# Side-chain swaps in an antibody Fv against UPF0235 protein DMENIID0002_01370

A lone glutamate stands out in the site considered here on UPF0235 protein DMENIID0002_01370. It is the only acidic residue on a surface of strands and loops rich in leucine, isoleucine, asparagine and lysine.

Target sequence: MQYMSKIFNYNPNKKLAIIALKVKANAKTNKIGEFVIINNQYHLKLSIKAVPKDGKANDAIVNFLSKEWKICKNNFEIILGHTNILKLLAIKNIELDYLNLHLKHYIHKIEV

Starting Fv: VH: QITLKESGPTLVKPTQTLTLTCTFSGFSVDDEGSVISWIRQPPGKALEWLASIENNDNKFYNPSLKSRLTVTKDTSKNQVVLTMTNMDPVDTATYYCARFTIPLDAYWGQGTLVTVSS VL: DIQMTQSPSSLSTSVGDRVTITCRASQDIGIALAWYQQKPGKAPKLLIHDAEWLQSGVASRFSGSGSGTDFTFTISSLQPEDVATYFCQQLKSDPWTFGQGTKLEIK

Backbone model:
């Protein structure tokens, strides 16, 4: 069984979450995949229909996640990797239990 | 264990072209999330980012130096090469190669001092 | 380009003292800020990423805070091995830029 290091970072005092993403642009559908490990760090896979010009894809990511998780768009910010398929997403004003309610569905079952 | 090592000349004459090689161990230059950067530090001064190359061969250059810089990768040798033309004494610095990931982690080479003098 | 202005430029203090270093960005960078320690003749060592998150293996006396344009780095109780230059890096946009550093010395 592979030890899970950290899936995301959370600061309870600021109610701030940090989640790494691996983004496929130009996809046929918008879709949230499962967590994968890249360089011993968890990334949530994400498919986005928008073209990979960073302003458009990044806006589409925020719009899609806002709808899927019912979190206000203004609470999201991409803070790293604006032009990279690997991105770092901040979520402000978020309760840990609420975020975990959504993220638990994306954890891949560890195979033995 | 991830390591990076810079190699190349330590003394260069003004107007010459500098060629530096970064050799990697513990990962492939083609691995996803591999952003290899060249960063220099003149003696007693701040670090200055020069160039980056991604696993998909996308290249980024500091606009102030872009006309003088070329970065390339050689997957078969697991290396990244920086070429900097028309060297001047103000370019004397320690040159680092570094690997950055997202979320941020940073793996730096030990650096190589390049002196530009007649 | 985003300019990083760091203060103080140098600091001399005693073992056990609290040390505070600041960086100010010329534009809003959110939390896209890292703090480094650099000892003479050595490559930089990443201490803190995303303004406040401590790298694995870094001592808990180091901390960071801030967002937007104003950022603070703190050593809660200075140790002899902390003699170094400390600097910030913004990662919001290209070109990545660095603070000019704070040289920390012990009396």
């Amino acid at each position: 069984m592979q030890y899970m290091s950290k899936i995301f970072n959370y600061n309870p005092n600021k109610k701030l979450a940090i989640i790494a993403l691996k983004v496929k642009a130009n996809a046929k559908t918008n879709k949230i995949g499962e967590f994968v490990i890249i360089n011993n760090q968890y990334h949530l896979k994400l498919s986005i229909k928008a073209v990979p010009k960073d302003g458009k894809a990044n806006d589409a990511i925020v719009n899609f996640l806002s709808k899927e998780w019912k979190i206000c768009k203004n609470n999201f910010e991409i803070i790293l990797g604006h032009t990279n398929i690997l991105k770092l997403l901040a979520i402000k004003n978020i309760e840990l239990d609420y975020l975990n309610l959504h993220l638990k569905h994306y954890i891949h079952k560890i195979e033995v | 264990q991830i390591t990076l090592k810079e190699s190349g000349p330590t003394l260069v004459k003004p107007t010459q072209t500098l060629t530096l090689t970064c050799t990697f161990s513990g990962f492939s230059v083609d691995d996803e999330g591999s952003v290899i950067s060249w960063i220099r530090q003149p003696p007693g001064k701040a670090l200055e980012w020069l160039a980056s190359i991604e696993n998909n061969d996308n290249k980024f250059y500091n606009p102030s130096l872009k006309s003088r810089l070329t970065v390339t990768k050689d997957t078969s040798k697991n290396q990244v090469v920086l070429t900097m033309t028309n060297m001047d004494p103000v370019d004397t610095a320690t040159y680092y190669c570094a690997r950055f990931t997202i979320p941020l982690d940073a793996y730096w080479g030990q650096g190589t001092l390049v002196t530009v003098s007649s | 380009d985003i300019q990083m202005t760091q203060s103080p430029s140098s600091l001399s203090t005693s073992v056990g003292d609290r040390v505070t270093i600041t960086c100010r960005a010329s534009q809003d960078i959110g939390i896209a800020l890292a703090w480094y320690q650099q000892k003479p003749g050595k490559a930089p060592k990443l201490l803190i990423h995303d303004a406040e998150w401590l790298q694995s293996g870094v001592a808990s006396r180091f901390s960071g805070s801030g967002s937007g344009t104003d950022f603070t780095f703190t050593i809660s109780s200075l140790q002899p091995e902390d003699v170094a230059t400390y600097f910030c890096q913004q990662l919001k946009s290209d070109p990545w830029t660095f603070g000019q550093g704070t040289k920390l010395e012990i009396k």

All structures and binding effects are computed rather than measured, and they may be mistaken. Antibody residues are labelled VH or VL, and numbering runs sequentially along each chain. Each mutant is compared with the reference, the best design so far, which is initially the starting Fv.

## VL Ile31Val

VL Ile31, in CDR-L1, rests against target Ile18 and Ile79. With valine here, predicted binding moves downward, and the reference stands. The mutant has no reliable pose, but valine is one carbon smaller and may cover this hydrophobic patch less fully.

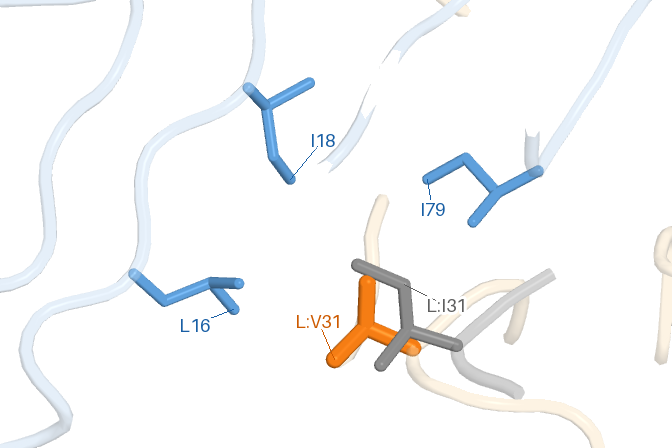
VL Ile31Val, with the old side chain in gray, the new one in orange, and target Leu16, Ile18 and Ile79 in blue. Dashes in these pictures mark polar contacts in a single prediction; only those that persist from model to model count as bonds in the text.

## VH Pro103Gln

VH Pro103, in CDR-H3, nestles against target Ala20, Gln41 and Leu88. In the modelled complex, glutamine is an affinity-reducing swap, so proline stays. The new contacts are uncertain. A flexible, polar side chain probably substitutes poorly for a compact ring that also restrains the loop.

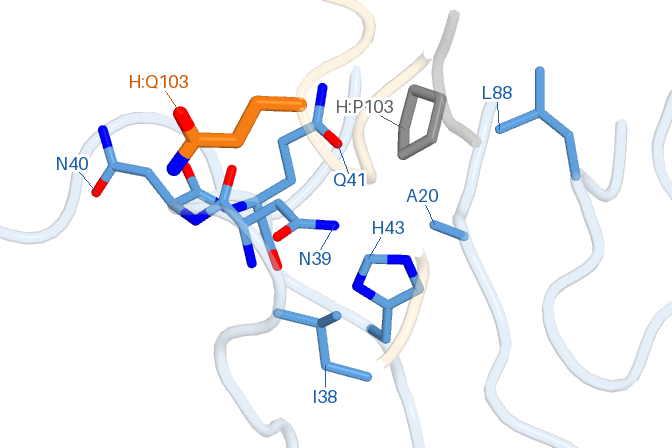
VH Pro103Gln overlaid on the reference pose, near target Ala20, Gln41, His43 and Leu88.

## VL Lys92Gln

VL Lys92, in CDR-L3, forms a salt bridge with the lone glutamate, target Glu77. The prediction for the glutamine mutant is that it binds worse, and lysine is retained. No dependable structure emerges, although a neutral amide cannot supply the charge pairing, which is the likely cost.

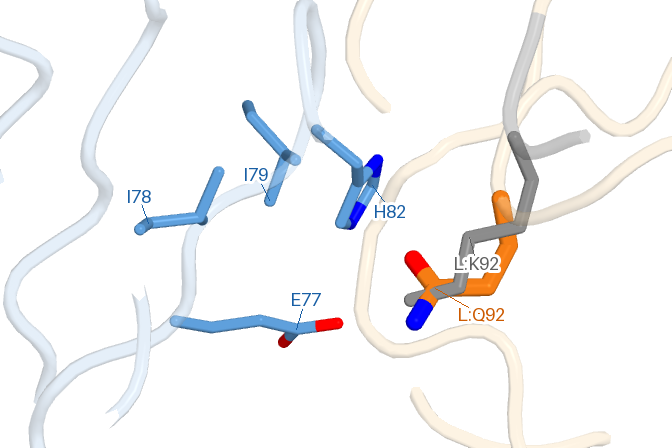
VL Lys92Gln beside target Glu77, Ile78, Ile79 and His82.

## VL Ile31His

Histidine now replaces VL Ile31, the partner of target Ile18 and Ile79. Versus the reference, this mutant is expected to bind worse, and it is set aside. Its placement is unresolved. Taken with valine, the result suggests that the patch prefers both the size and the aliphatic character of isoleucine.

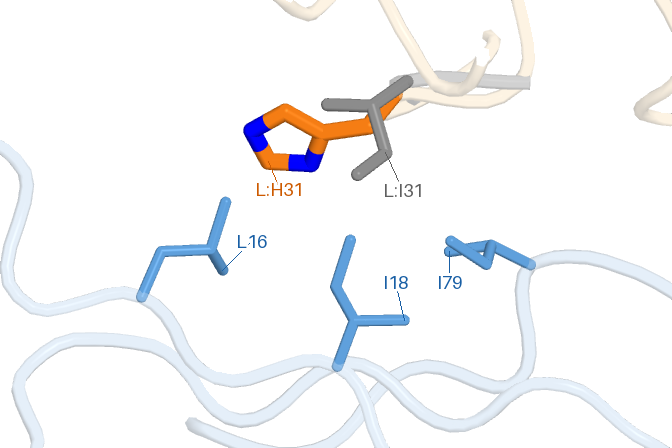
VL Ile31His with target Leu16, Ile18 and Ile79.

## VL Trp53Ser

VL Trp53, in CDR-L2, lies across target Asn9, Asn11 and Ile18. Once serine is in place, the Fv is predicted to bind more loosely, so tryptophan remains. The complex cannot be modelled with confidence, but serine presumably leaves bare much of the surface that the broad indole ring covers.

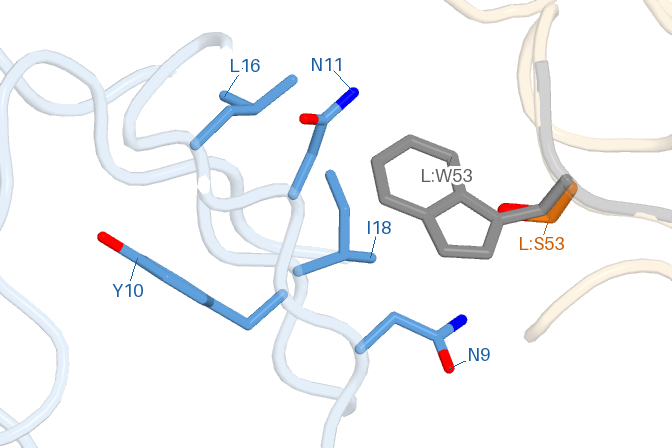
VL Trp53Ser superimposed on the reference pose, with target Asn9, Tyr10, Asn11 and Ile18.

## VL Lys92Tyr

This swap puts an aromatic ring where VL Lys92 pairs with target Glu77. When it is applied, binding is expected to weaken, and the reference is unchanged. There is no trustworthy pose to inspect. Two quite different neutral residues both fall short of lysine, which points to the positive charge as the useful feature.

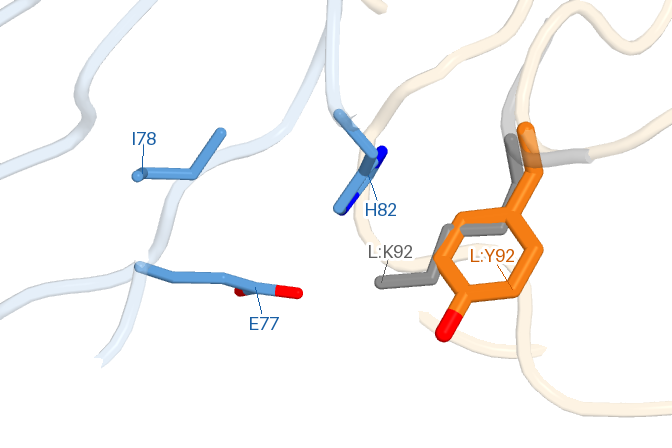
VL Lys92Tyr overlaid on the reference pose, beside target Glu77, Ile78 and His82.

## VH Phe60His

VH Phe60, in CDR-H2, only grazes target Thr83. With histidine, predicted binding moves sharply upward, and this mutant becomes the reference.

VH His60 also makes only glancing contact with that threonine, while elsewhere VH Thr101 gains packing against target Asn39. A smaller, more polar ring may suit the neighbouring hydroxyl, but the contacts do not explain so large a gain.

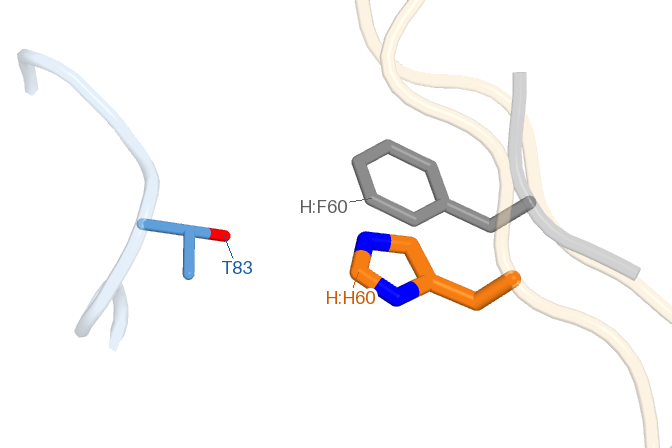
VH Phe60His next to target Thr83.

## VH Gly33Lys

VH Gly33, in CDR-H1, lightly brushes target Asn39, Asn84 and Leu86. Lysine is computed to be a strongly affinity-reducing swap, so glycine is kept. The mutant cannot be placed reliably. A long, charged side chain may find no room here, or the loop may need the backbone freedom of glycine.

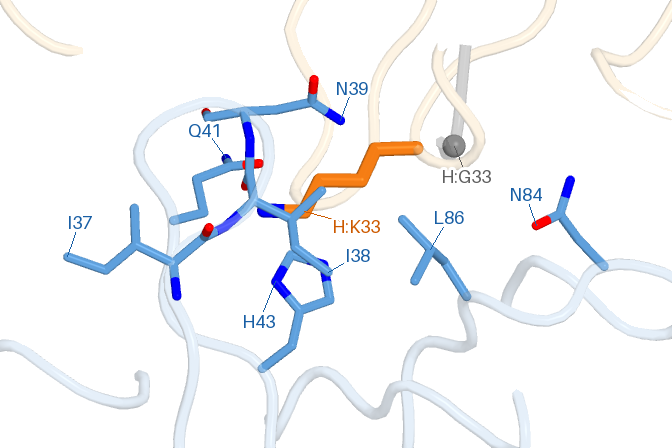
VH Gly33Lys laid over the reference pose, among target Ile38, Asn39, Asn84 and Leu86.

## VH Thr101Ile

VH Thr101, in CDR-H3, sits against target Asn39. For the isoleucine mutant, the prediction is far worse binding, and threonine stays. Without a credible pose the cause remains a guess: trading a hydroxyl for more hydrocarbon may be unfavorable beside an amide, or may disturb the loop.

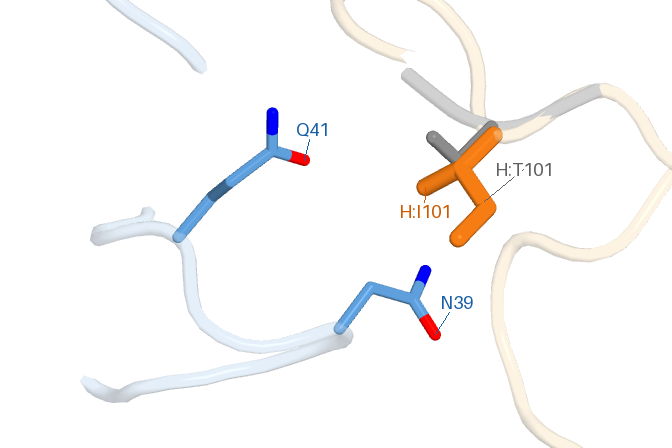
VH Thr101Ile superimposed on the reference pose, near target Asn39 and Gln41.

## VL Glu52Tyr

VL Glu52, in CDR-L2, touches target Asn11 and Lys14, with a hydrogen bond to the first and a salt bridge to the second. Against the reference, the tyrosine mutant is predicted to bind worse and is dropped. Its ring leans on target Lys14 and Leu16 but makes neither polar link. The new packing apparently does not repay their loss.

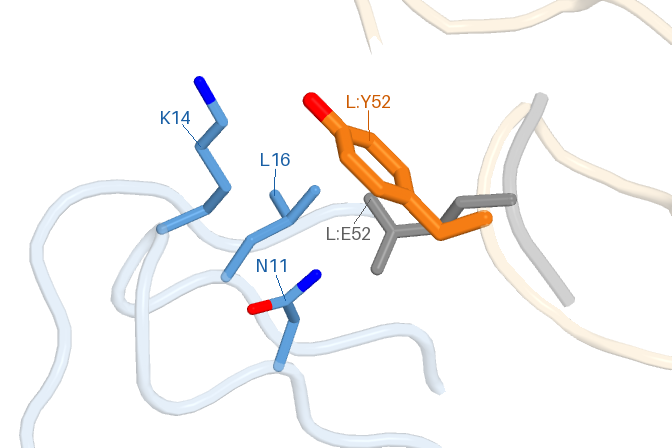
VL Glu52Tyr with target Asn11, Lys14 and Leu16.

## VH Pro103Tyr

In the current reference, VH Pro103 contacts target Ala20, Gln41 and Leu88, with a backbone hydrogen bond to that glutamine. Once tyrosine replaces it, the modelled Fv binds far more loosely, so proline is retained. The new geometry is undetermined. As both glutamine and tyrosine do worse, the position probably calls for a small, rigid residue.

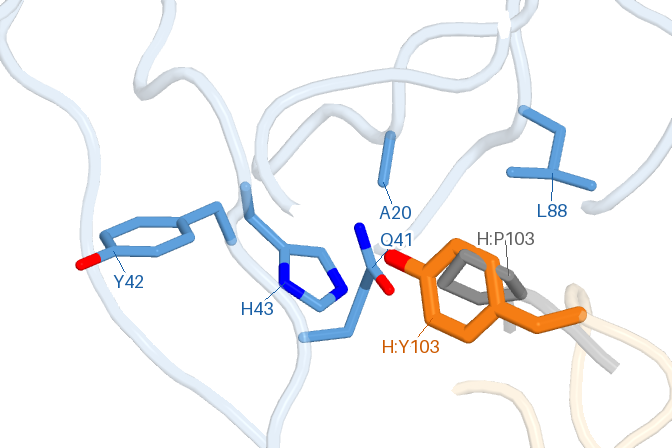
VH Pro103Tyr among target Ala20, Gln41, Tyr42, His43 and Leu88.

## VH Asn56Glu

VH Asn56, in CDR-H2, has no consistent contact with the target. When it is swapped for glutamate, binding is expected to strengthen greatly. The mutant becomes the reference, carrying VH His60 with it.

VH Glu56 settles against target Ile85. Nearby, VH Glu54 gains packing and a hydrogen bond with target Thr83, and VH Glu32 meets target Leu86. In exchange, VH Arg99 and Thr101 lose their contacts with target Asn39, and VH Ile102 leaves target Leu88. The new glutamate forms no salt bridge, so the benefit may come from its longer reach and a better seating of CDR-H2.

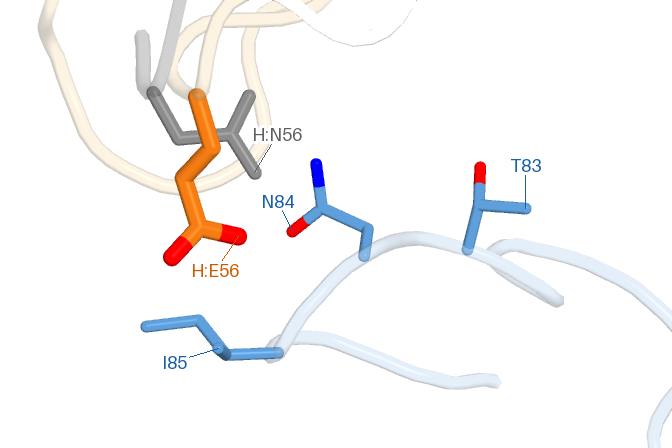
VH Asn56Glu beside target Thr83, Asn84 and Ile85.

## VL Gly30Asn

VL Gly30, in CDR-L1, makes no lasting contact with the target. With asparagine, the predicted direction of binding is upward, and the swap joins the reference.

VL Asn30 hydrogen-bonds to target Glu77 and lies against both it and target Ile79. VL Leu91 gains contact with target Leu80, while VH Glu32 leaves target Leu86 and VH Ile102 loses its backbone hydrogen bond to target His43. The amide probably helps by giving the target's carboxylate a donor that glycine cannot extend toward it.

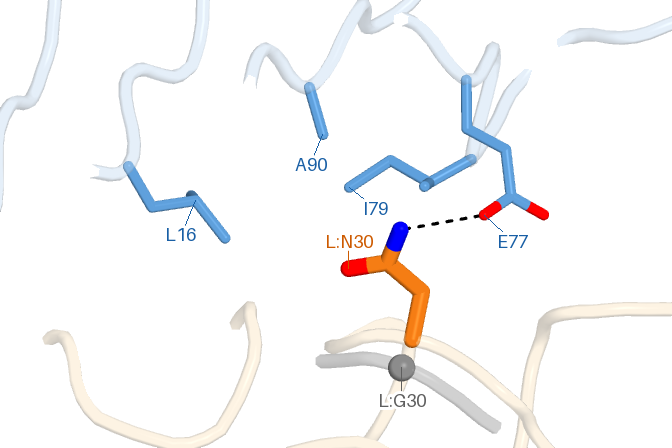
VL Gly30Asn with target Leu16, Glu77, Ile79 and Ala90.

## VL Asn30Tyr

Tyrosine next replaces VL Asn30, which touches target Glu77 and Ile79 and hydrogen-bonds to the former. In the computed complex this swap reduces affinity, so asparagine stays.

The ring contacts both residues and the target's own Lys92, but the hydrogen bond disappears. VL Ile31 loses its packing with target Leu16 and Ile18, as does VH Glu54 with target Thr83, although VH Ile102 regains its bond to target His43. The bulky ring seems to sacrifice a polar link and unsettle its neighbour.

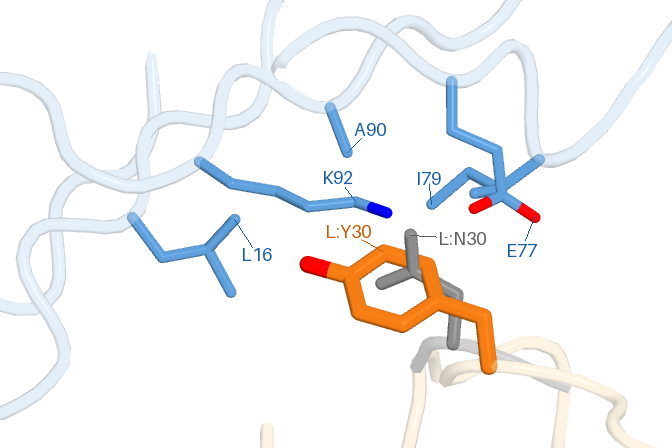
VL Asn30Tyr near target Leu16, Glu77, Ile79 and Lys92.

## VH Glu32Gly

VH Glu32, in CDR-H1, makes a salt bridge with target Lys22 and a backbone hydrogen bond to target Asn39. The prediction for glycine is about the same binding, and the reference keeps glutamate.

VH Gly32 merely skims target Ile85. However, VH Gly33 gains a backbone hydrogen bond to target Asn84, and VH Arg99 and Thr101 return to target Asn39. VH Glu54 loses packing with target Thr83, and VH Asn55 its bond to target Asn84. Gains and losses plausibly cancel, so a visible salt bridge need not be essential.

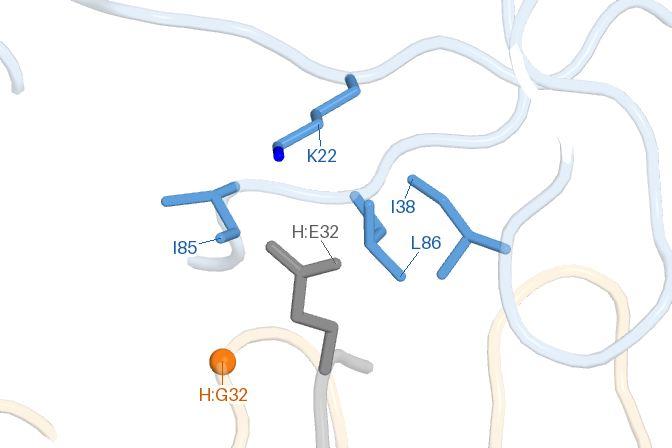
VH Glu32Gly with target Lys22, Ile38, Ile85 and Leu86.

## VH Glu32Asp

Aspartate shortens VH Glu32, the partner of target Lys22 and Asn39, by one methylene. Versus the reference, it is expected to bind about equally well and is not carried forward. It keeps the salt bridge, lacks the bond to target Asn39, and touches target Ile85 and Leu86, while VH Ile102 recovers its bond to target His43. This position appears to tolerate several arrangements.

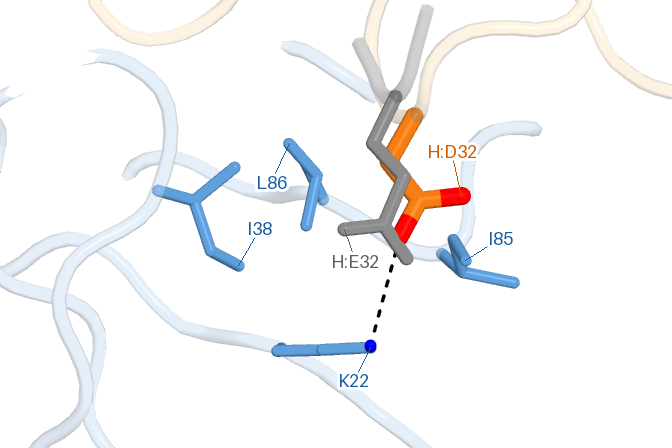
VH Glu32Asp beside target Lys22, Ile38, Ile85 and Leu86.

## VH Ile102Trp

VH Ile102, in CDR-H3, fits against target Leu80, Asn84, Leu86 and Lys87. With tryptophan in place, the Fv is predicted to bind more loosely, and isoleucine remains.

Tryptophan exchanges target Lys87 for Gly81 and makes a backbone hydrogen bond to target His43. VH Glu32 reaches target Ile85, and VH Arg99 and Thr101 regain target Asn39. Yet VH Glu54 and Asn55 both lose hydrogen bonds to target Asn84, and VL Asp50 parts from target Ile18. The larger ring may shift the interface at the expense of CDR-H2.

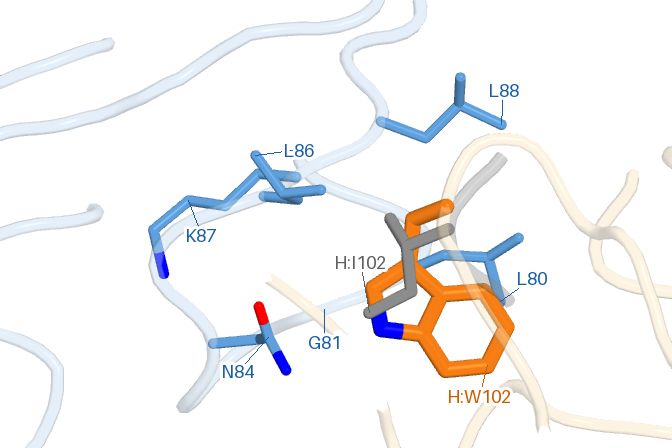
VH Ile102Trp among target Leu80, Gly81, Asn84, Leu86 and Lys87.

## The resulting Fv and the target's preferences

The best design of the series combines VH Phe60His, VH Asn56Glu and VL Gly30Asn. It is predicted to bind far better than the starting Fv, and its interface is modelled with confidence.

Final Fv: VH: QITLKESGPTLVKPTQTLTLTCTFSGFSVDDEGSVISWIRQPPGKALEWLASIENEDNKHYNPSLKSRLTVTKDTSKNQVVLTMTNMDPVDTATYYCARFTIPLDAYWGQGTLVTVSS VL: DIQMTQSPSSLSTSVGDRVTITCRASQDINIALAWYQQKPGKAPKLLIHDAEWLQSGVASRFSGSGSGTDFTFTISSLQPEDVATYFCQQLKSDPWTFGQGTKLEIK

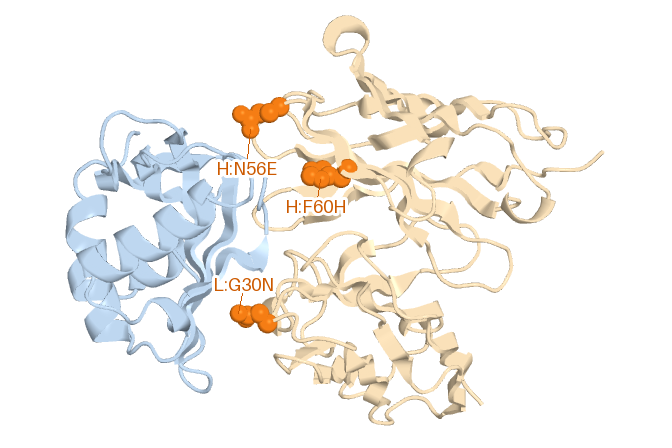
The whole final complex, with the target in pale blue, the Fv in pale orange and the side chains that differ from the start as orange spheres.

On the target's strands, the predictions favor closely fitted hydrophobic residues: VH Pro103 against target Ala20 and Leu88, VH Ile102 against target Leu80 and Leu86, and VL Ile31 against target Leu16, Ile18 and Ile79. They also favor the broad ring of VL Trp53 over target Asn9 and Tyr10.

Around this core, they favor matched polar partners. Target Glu77 takes a positive charge from VL Lys92 and a hydrogen bond from VL Asn30, while target Asn11 and Lys14 pair with the acidic VL Glu52. The target loop from Thr83 to Ile85 suits a polar CDR-H2, with VH Glu56 on its isoleucine and hydrogen bonds from VH Glu54, Asn55, Asn58 and, in the final model, His60.

VH position 32 accepts glutamate, aspartate or glycine with little predicted difference. The predictions argue against adding bulk at VH 33 and 101 to 103, shrinking VL 31 or 53, placing histidine at VL 31 or tyrosine at VL 30, and removing the charge at VL 52 or 92.